Mutating a nanobody against a bacterial phosphohistidine phosphatase

The target is a bacterial phosphohistidine phosphatase: MKRISLLRHAKSSWDHPGLADFDRPLNQRGRRDAPEMGRRFKARGQIPDLIITSPALRAITTARMAARQMGFPEGNIIEEHALYHANASRILAIVQSLESYAEHVMLIGHNPGFNDLANRLSEARIDNLPTAAVFCVDFDVEDWSDIGTGQGRFVYFDCPKRPFQN

The starting nanobody, numbered sequentially along its chain, is: EVQLLESGGGEVQPGGSLRLSCAASGFAVSKSLVSWYRQAPGKQREWVSHISVDGDTDYAESVKGRFTISRDNAKNTLYLQMSSLRAEDTAVYYCARIQYGRGGPSVVWGQGTLVTVKP

Backbone model:
Amino acid sequence: MKRISLLRHAKSSWDHPGLADFDRPLNQRGRRDAPEMGRRFKARGQIPDLIITSPALRAITTARMAARQMGFPEGNIIEEHALYHANASRILAIVQSLESYAEHVMLIGHNPGFNDLANRLSEARIDNLPTAAVFCVDFDVEDWSDIGTGQGRFVYFDCPKRPFQN
Amino acid sequence: EVQLLESGGGEVQPGGSLRLSCAASGFAVSKSLVSWYRQAPGKQREWVSHISVDGDTDYAESVKGRFTISRDNAKNTLYLQMSSLRAEDTAVYYCARIQYGRGGPSVVWGQGTLVTVKP
Repeated sequence: MKRISLLRHAKSSWDHPGLADFDRPLNQRGRRDAPEMGRRFKARGQIPDLIITSPALRAITTARMAARQMGFPEGNIIEEHALYHANASRILAIVQSLESYAEHVMLIGHNPGFNDLANRLSEARIDNLPTAAVFCVDFDVEDWSDIGTGQGRFVYFDCPKRPFQN
Repeated sequence: EVQLLESGGGEVQPGGSLRLSCAASGFAVSKSLVSWYRQAPGKQREWVSHISVDGDTDYAESVKGRFTISRDNAKNTLYLQMSSLRAEDTAVYYCARIQYGRGGPSVVWGQGTLVTVKP
């Protein structure tokens, strides 16, 4: 069984004119939401074997804050530039290239590619994957290369605005 | 062991065509992310195209509409059909297999094949 968690980066700041998009930091809400989602992942037992993130500042910061709360070593986070504004096909190609020992990958990146991929993996549909939201899908396969569109089983969706009962 | 061997490079006039091949061993191209990269003199290696396990293709903007990636699973071979070649396409072309694990991305490179487009 293989599990994919798609996490959109937490809310970023628009208060820094002259910064490149790549360098936009999280805003105050994003700095609260990222660790909160990390605490929820830990409380649910949703700690991934691999974290792969876009290297954009807002994405890598989200990854680090969530990992800290989950007890995932920050030094093991993989930065992958191919995830920076990747479309759904590019994201899926990365998933299909994961080493088979991994059972649960968390990917952190950007819309629209993350939302588009979420809608391709199973029967579940979302109109919008909000900042710091997670969309989780399981596949009954032995190897990541066997993952295909529409073959997944939707597990859960969560976002900071949803109530969390732990 | 995993190996990749590129071939099909050579000299061509602007507007011409070439087909590159990448023979793979030690893994199945049908079950892997396999890509073409290129490196022009004095520049960094840049991504050109990939084909996914599902057969989905993608291309760098600089080659879109001119290059076509494909594979032959029976021959375990990746191809790059290049057309409408330009001087800026002059480079050593590499195929690569990419995997992701705890140590980060693991890339196996071929030795490369030189494509020269005459000025």

All structures and binding outcomes here are computed predictions, not measurements.

The first step is Pro105Arg, in the binder's CDR3, and the modeled complex suggests that it tightens binding greatly. Proline only grazes target Ile78 and Glu80, whereas arginine lies against Glu80 and forms a salt bridge with it. This charge pairing probably outweighs the packing lost between binder Arg102 and target Leu50. The variant becomes the working design.

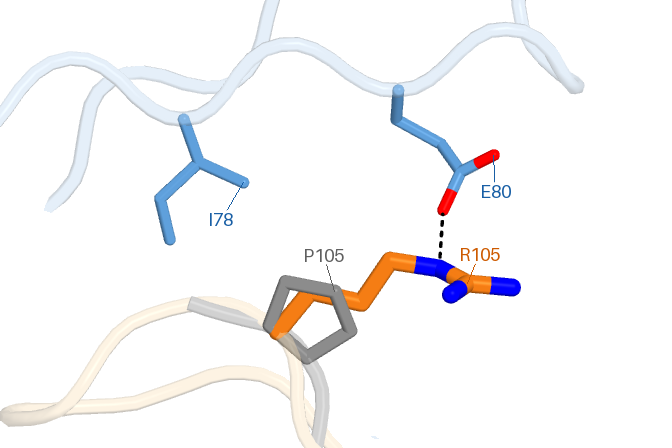
Pro105Arg beside target Ile78 and Glu80, with the old side chain gray, the new one orange and target residues blue. Each close-up shows one of several predicted models, with close polar atoms joined by dashes; the text goes by what most predictions agree on, which may be fewer bonds.

For Arg105His, the predicted outcome is a large loss of affinity. Histidine hydrogen-bonds to target Glu80, but the salt bridge disappears, as does the packing of binder Trp47 against target Arg90. Shorter and mostly uncharged, histidine seems a poor substitute, and arginine stays.

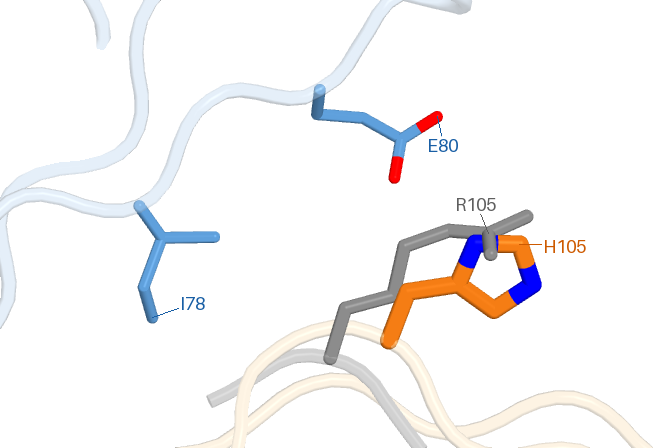
Arg105His with target Ile78 and Glu80.

Following Leu33Gly + Arg105Tyr, predicted binding is sharply reduced. The pair removes a CDR1 side chain resting on target Ala93 and the charge that pairs with target Glu80. The variant cannot be placed reliably on the target, so its contacts are unknown. Neither mutation is kept.

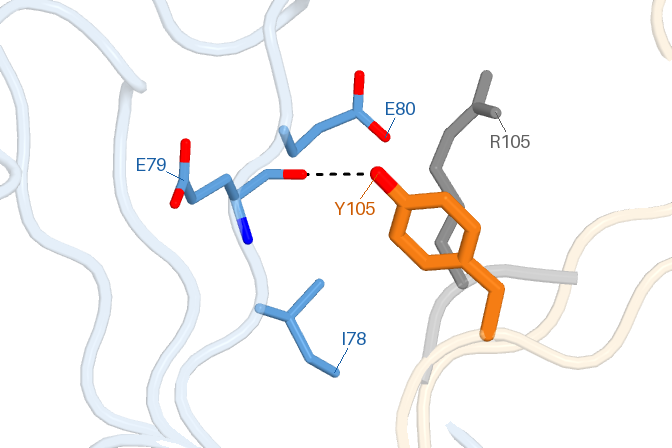
Arg105Tyr with target Ile78, Glu79 and Glu80.

Should Ile98Ser be made in CDR3, recognition of the target is expected to deteriorate, so isoleucine remains. Both side chains merely brush target Ser97, and the contacts do not explain the loss. Isoleucine may help support the loop's shape.

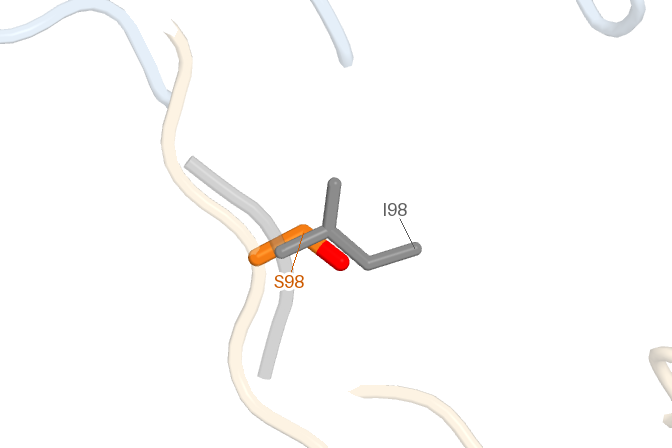
Ile98Ser, with no target residue near enough to draw.

With Asp54Ser, in CDR2, the modeled complex seems more tightly bound. Both residues hydrogen-bond to target Gln96, and binder Trp47 loses its packing on target Arg90, so no added contact accounts for the gain. A small neutral group may be easier than a carboxylate to shield from water here. Ser54 joins the working design.

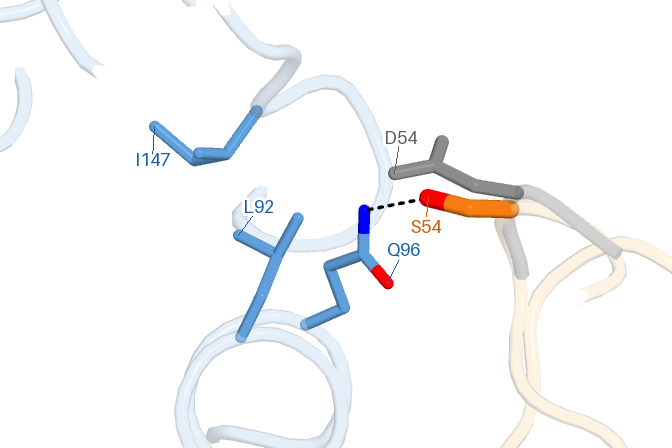
Asp54Ser with target Leu92, Gln96 and Ile147.

The modeled complex suggests that Val53Asp loosens binding greatly. Valine packs against target Gln96 and Ser145. Aspartate keeps only Gln96, hydrogen-bonding to it while binder Ser54 loses its own bond there. New contacts elsewhere, including a salt bridge from binder Lys31 to target Asp146, do not compensate. The spot appears to prefer a nonpolar group, and valine stays.

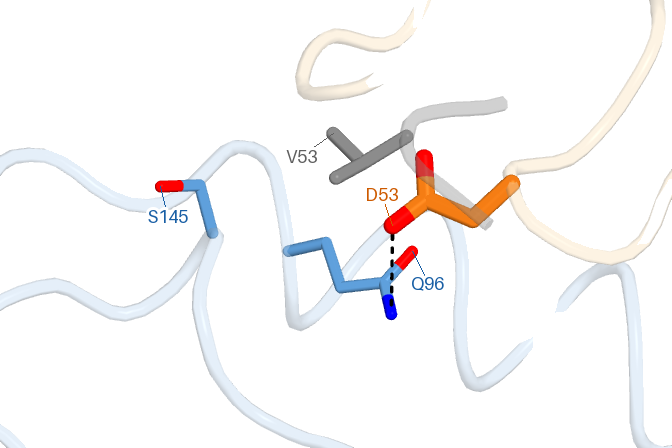
Val53Asp with target Gln96 and Ser145.

For Tyr100Arg, in CDR3, the prediction is a large loss of affinity. Tyrosine nestles among target Ile52, Glu80, Ile94, Ser97 and Leu98 and hydrogen-bonds to Glu80. Arginine preserves the backbone hydrogen bonds to target Ser97 and Glu99 but packs only against Ile94. It also forms a salt bridge with Glu80, while binder Arg105 loses its own. Tyrosine, which probably fills this largely hydrophobic pocket better, is retained.

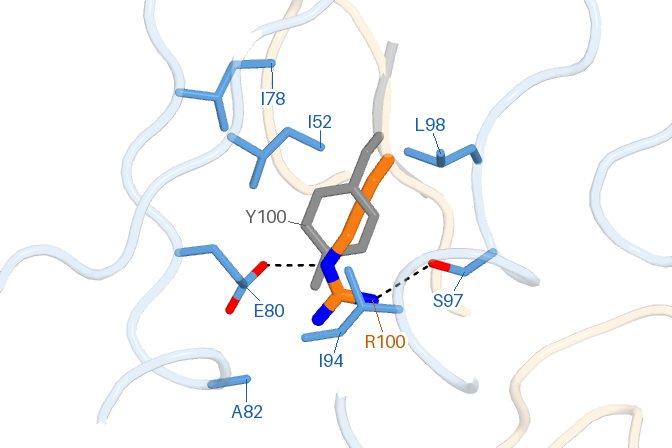
Tyr100Arg among target Ile52, Glu80, Ile94, Ser97 and Leu98.

Following Lys31Tyr + Ser52Tyr, computed binding falls steeply, and both mutations are dropped. In the working design, Lys31 of CDR1 skims target Ser145, and Ser52 of CDR2 sits against target Ala93. A ring may not fit where serine does, but the variant has no dependable modeled arrangement, and either mutation could be responsible.

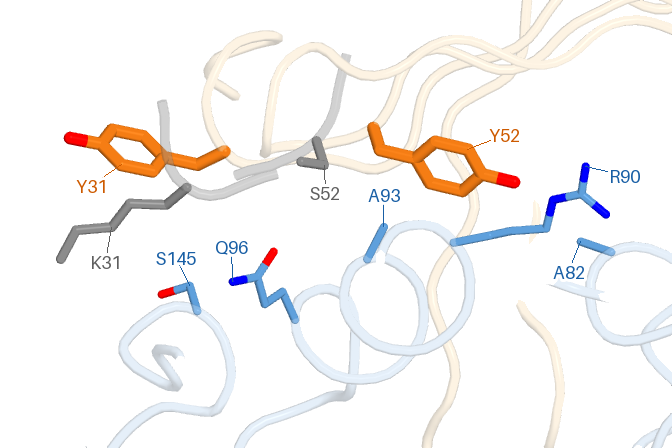
Lys31Tyr + Ser52Tyr with target Arg90, Ala93, Gln96 and Ser145.

Should Ser54His + Ile98His be made, recognition is predicted to deteriorate severely. His54 trades the hydrogen bond to target Gln96 for bonds to the backbone of target Ser145 and Ile147, and binder Asp56 comes away from target Ser89. His98, like isoleucine, hardly reaches target Ser97. The two effects cannot be separated, and the working design stands.

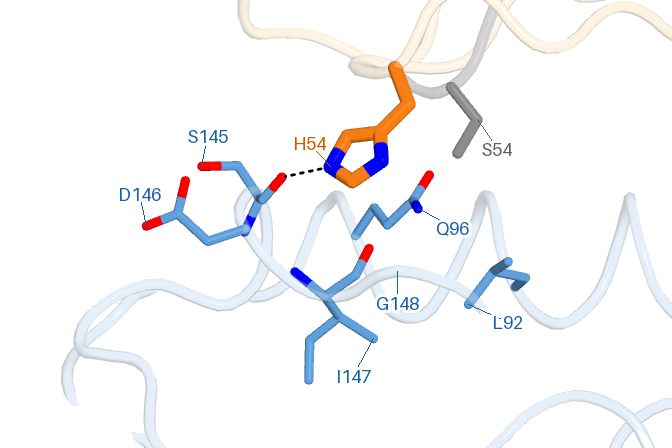
Ser54His with target Gln96, Ser145, Asp146 and Ile147.

With Leu33Tyr, the modeled complex seems far more loosely bound. Leucine at this stage lightly touches target Ala93 and Ser97, while tyrosine presses against both and against Ile94. Extra contact need not mean better fit: the larger ring may crowd this target helix. Leucine is kept.

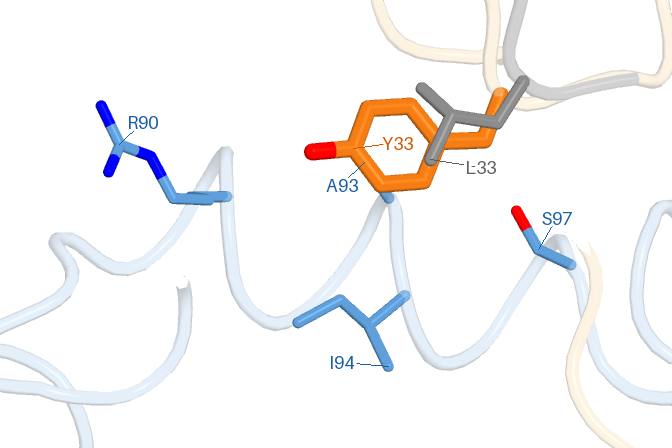
Leu33Tyr with target Arg90, Ala93, Ile94 and Ser97.

The modeled complex suggests that Gly101Val, in CDR3, weakens binding substantially. Glycine lies at the fringe of target Leu50, Ile78, Glu99 and Tyr101. In the variant, valine and binder Gln99 both pack against target Glu99, but binder Ser54 loses its hydrogen bond to target Gln96. Glycine stays; it may permit a backbone shape that branched valine resists.

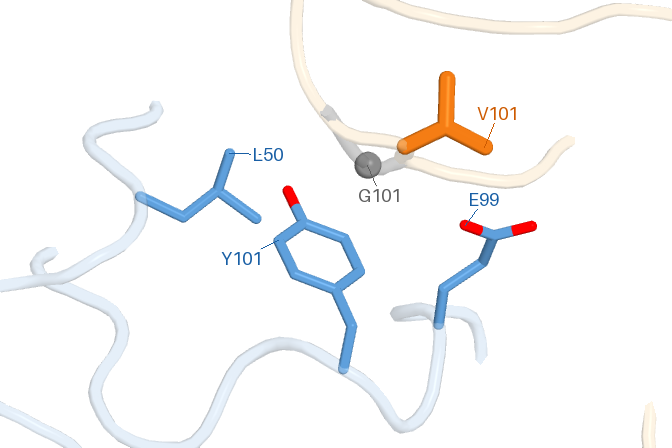
Gly101Val with target Leu50, Glu99 and Tyr101.

For Tyr100Glu, the predicted outcome is a large drop in affinity, and no trustworthy structure of the complex emerges. Glutamate lacks the ring that packs among target Ile52, Ile94 and Leu98, and it would presumably be repelled by target Glu80. Tyrosine again remains.

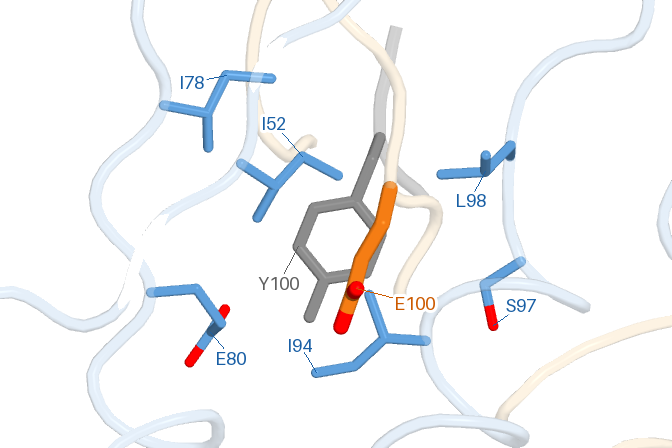
Tyr100Glu, laid onto the working design's pose, with target Ile52, Glu80, Ile94 and Leu98.

Following His50Asp + Arg102Lys, predicted binding is enhanced. In CDR2, histidine simply rests against target Arg90, whereas aspartate forms a salt bridge with it. In CDR3, lysine keeps arginine's packing and backbone hydrogen bond with target Tyr101, and binder Gln99 gains contact with target Glu99. The new salt bridge is a plausible cause, although this step isolates neither mutation. Both enter the working design.

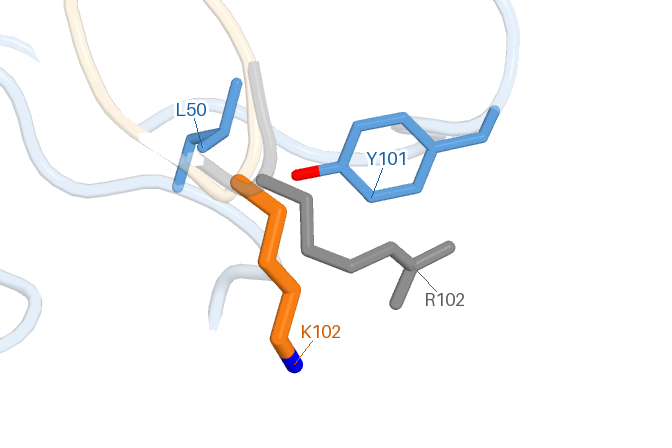
Arg102Lys with target Leu50 and Tyr101.

Should Gly104Leu be made in CDR3, recognition is expected to worsen greatly. Leucine, like glycine, only grazes target Ile78, and binder Tyr100 even gains packing there, so the contacts leave the loss unexplained. The loop may need the flexibility of glycine, which is retained.

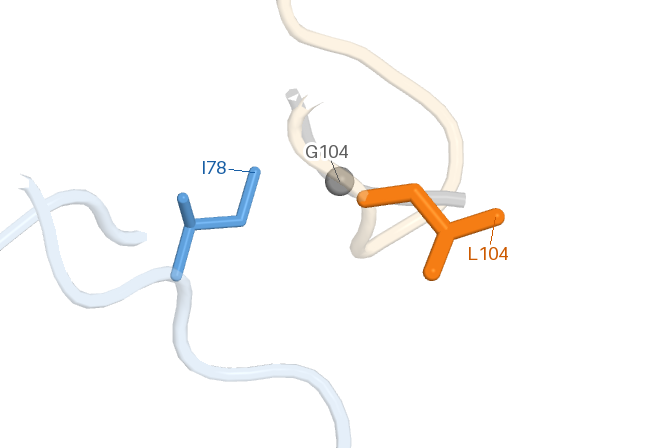
Gly104Leu with target Ile78.

With Ser54Asp + Arg105Pro, the modeled complex seems much more loosely bound. Asp54 still hydrogen-bonds to target Gln96, but proline gives up the salt bridge to target Glu80, and binder Ser52 slips off target Ala93. The result agrees with the earlier single mutations at these positions, and neither reversion is kept.

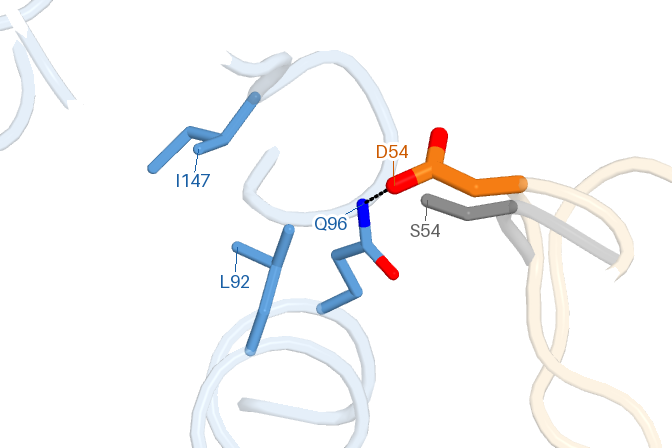
Ser54Asp with target Leu92, Gln96 and Ile147.

Modeling suggests that Lys31Asn + Gly104Val loosens binding greatly, and the pair is set aside. Lys31 makes only glancing contact with target Ser145 and Asp146, as Gly104 does with target Ile78, and the variant's placement is too uncertain to interpret. The loss is consistent with a need for glycine at 104, though Asn31 may contribute.

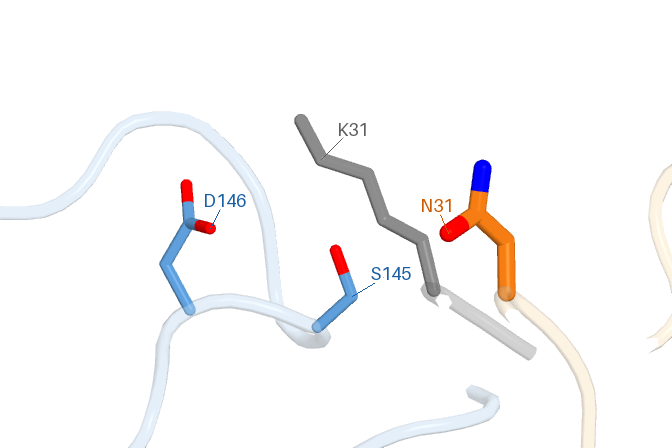
Lys31Asn with target Ser145 and Asp146.

For Asp50His + Gln99Gly, the predicted outcome is a large loss of affinity. Histidine forfeits the salt bridge to target Arg90, and glycine removes the side chain lying against target Glu99. Either loss could matter, and added packing of binder Arg105 on target Glu80 does not offset them. The working design is unchanged.

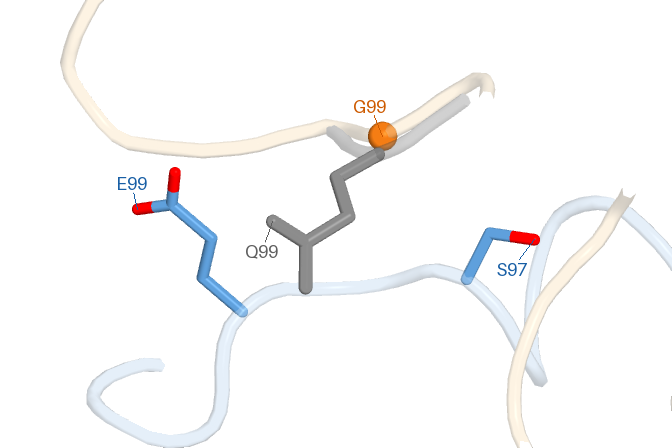
Gln99Gly with target Ser97 and Glu99.

Following Lys31Arg + Ser54Asp, predicted binding is reduced, and neither mutation is adopted. Where lysine scarcely engages the target, arginine forms salt bridges with its Asp143 and Asp146 and a hydrogen bond to its Ser145. Asp54 keeps the bond to target Gln96, but binder Ser52, Val53 and Gln99 lose their packing on target Ala93, Ser145 and Glu99, respectively. Since aspartate at 54 fares worse than serine on its own, the effect of Arg31 remains open.

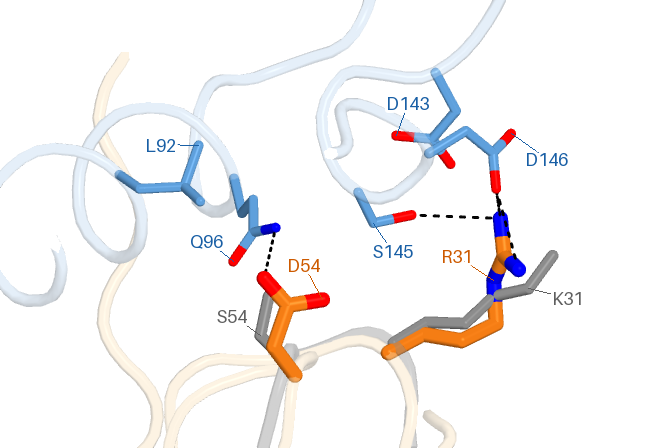
Lys31Arg + Ser54Asp with target Gln96, Asp143, Ser145 and Asp146.

The best design of the series carries His50Asp + Asp54Ser + Arg102Lys + Pro105Arg. Its interface is modeled with confidence, and it is predicted to bind far better than the starting nanobody. Its sequence is: EVQLLESGGGEVQPGGSLRLSCAASGFAVSKSLVSWYRQAPGKQREWVSDISVSGDTDYAESVKGRFTISRDNAKNTLYLQMSSLRAEDTAVYYCARIQYGKGGRSVVWGQGTLVTVKP

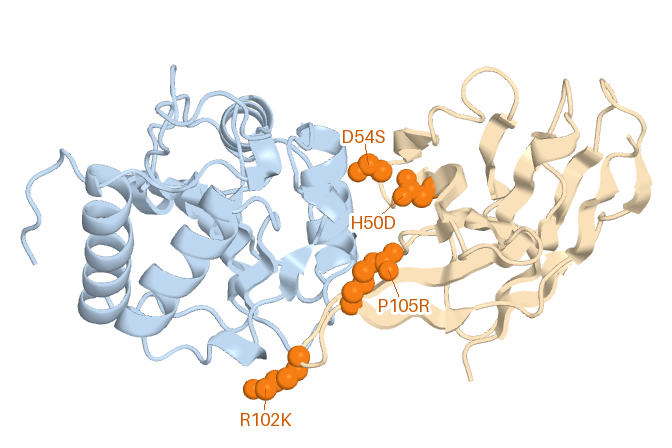
The final complex, with the target pale blue, the binder pale orange and side chains that differ from the start as orange spheres.

The predictions favor a binder centered on Tyr100, whose ring sits among target Ile52, Ile94 and Leu98 while its backbone pairs with target Ser97 and Glu99. Complementary charges flank this anchor: binder Arg105 meets target Glu80, and binder Asp50 and Asp58 meet target Arg90. In CDR2, compact side chains suit the target's helical surface, with Ser52 on target Ala93, nonpolar Val53 on Gln96 and Ser145, neutral Ser54 bonded to Gln96, and Asp56 on Ser89. In CDR3, Gln99 and Lys102 lie against the target loop bearing Glu99 and Tyr101.

The predictions disfavor charged replacements for binder Tyr100, loss of the positive charge at 105, aspartate at 53 or 54, tyrosine at 33, serine in place of Ile98, and bulky substitutes for Gly101 or Gly104. Preserving the fit around the anchor appears to matter more than simply adding contacts.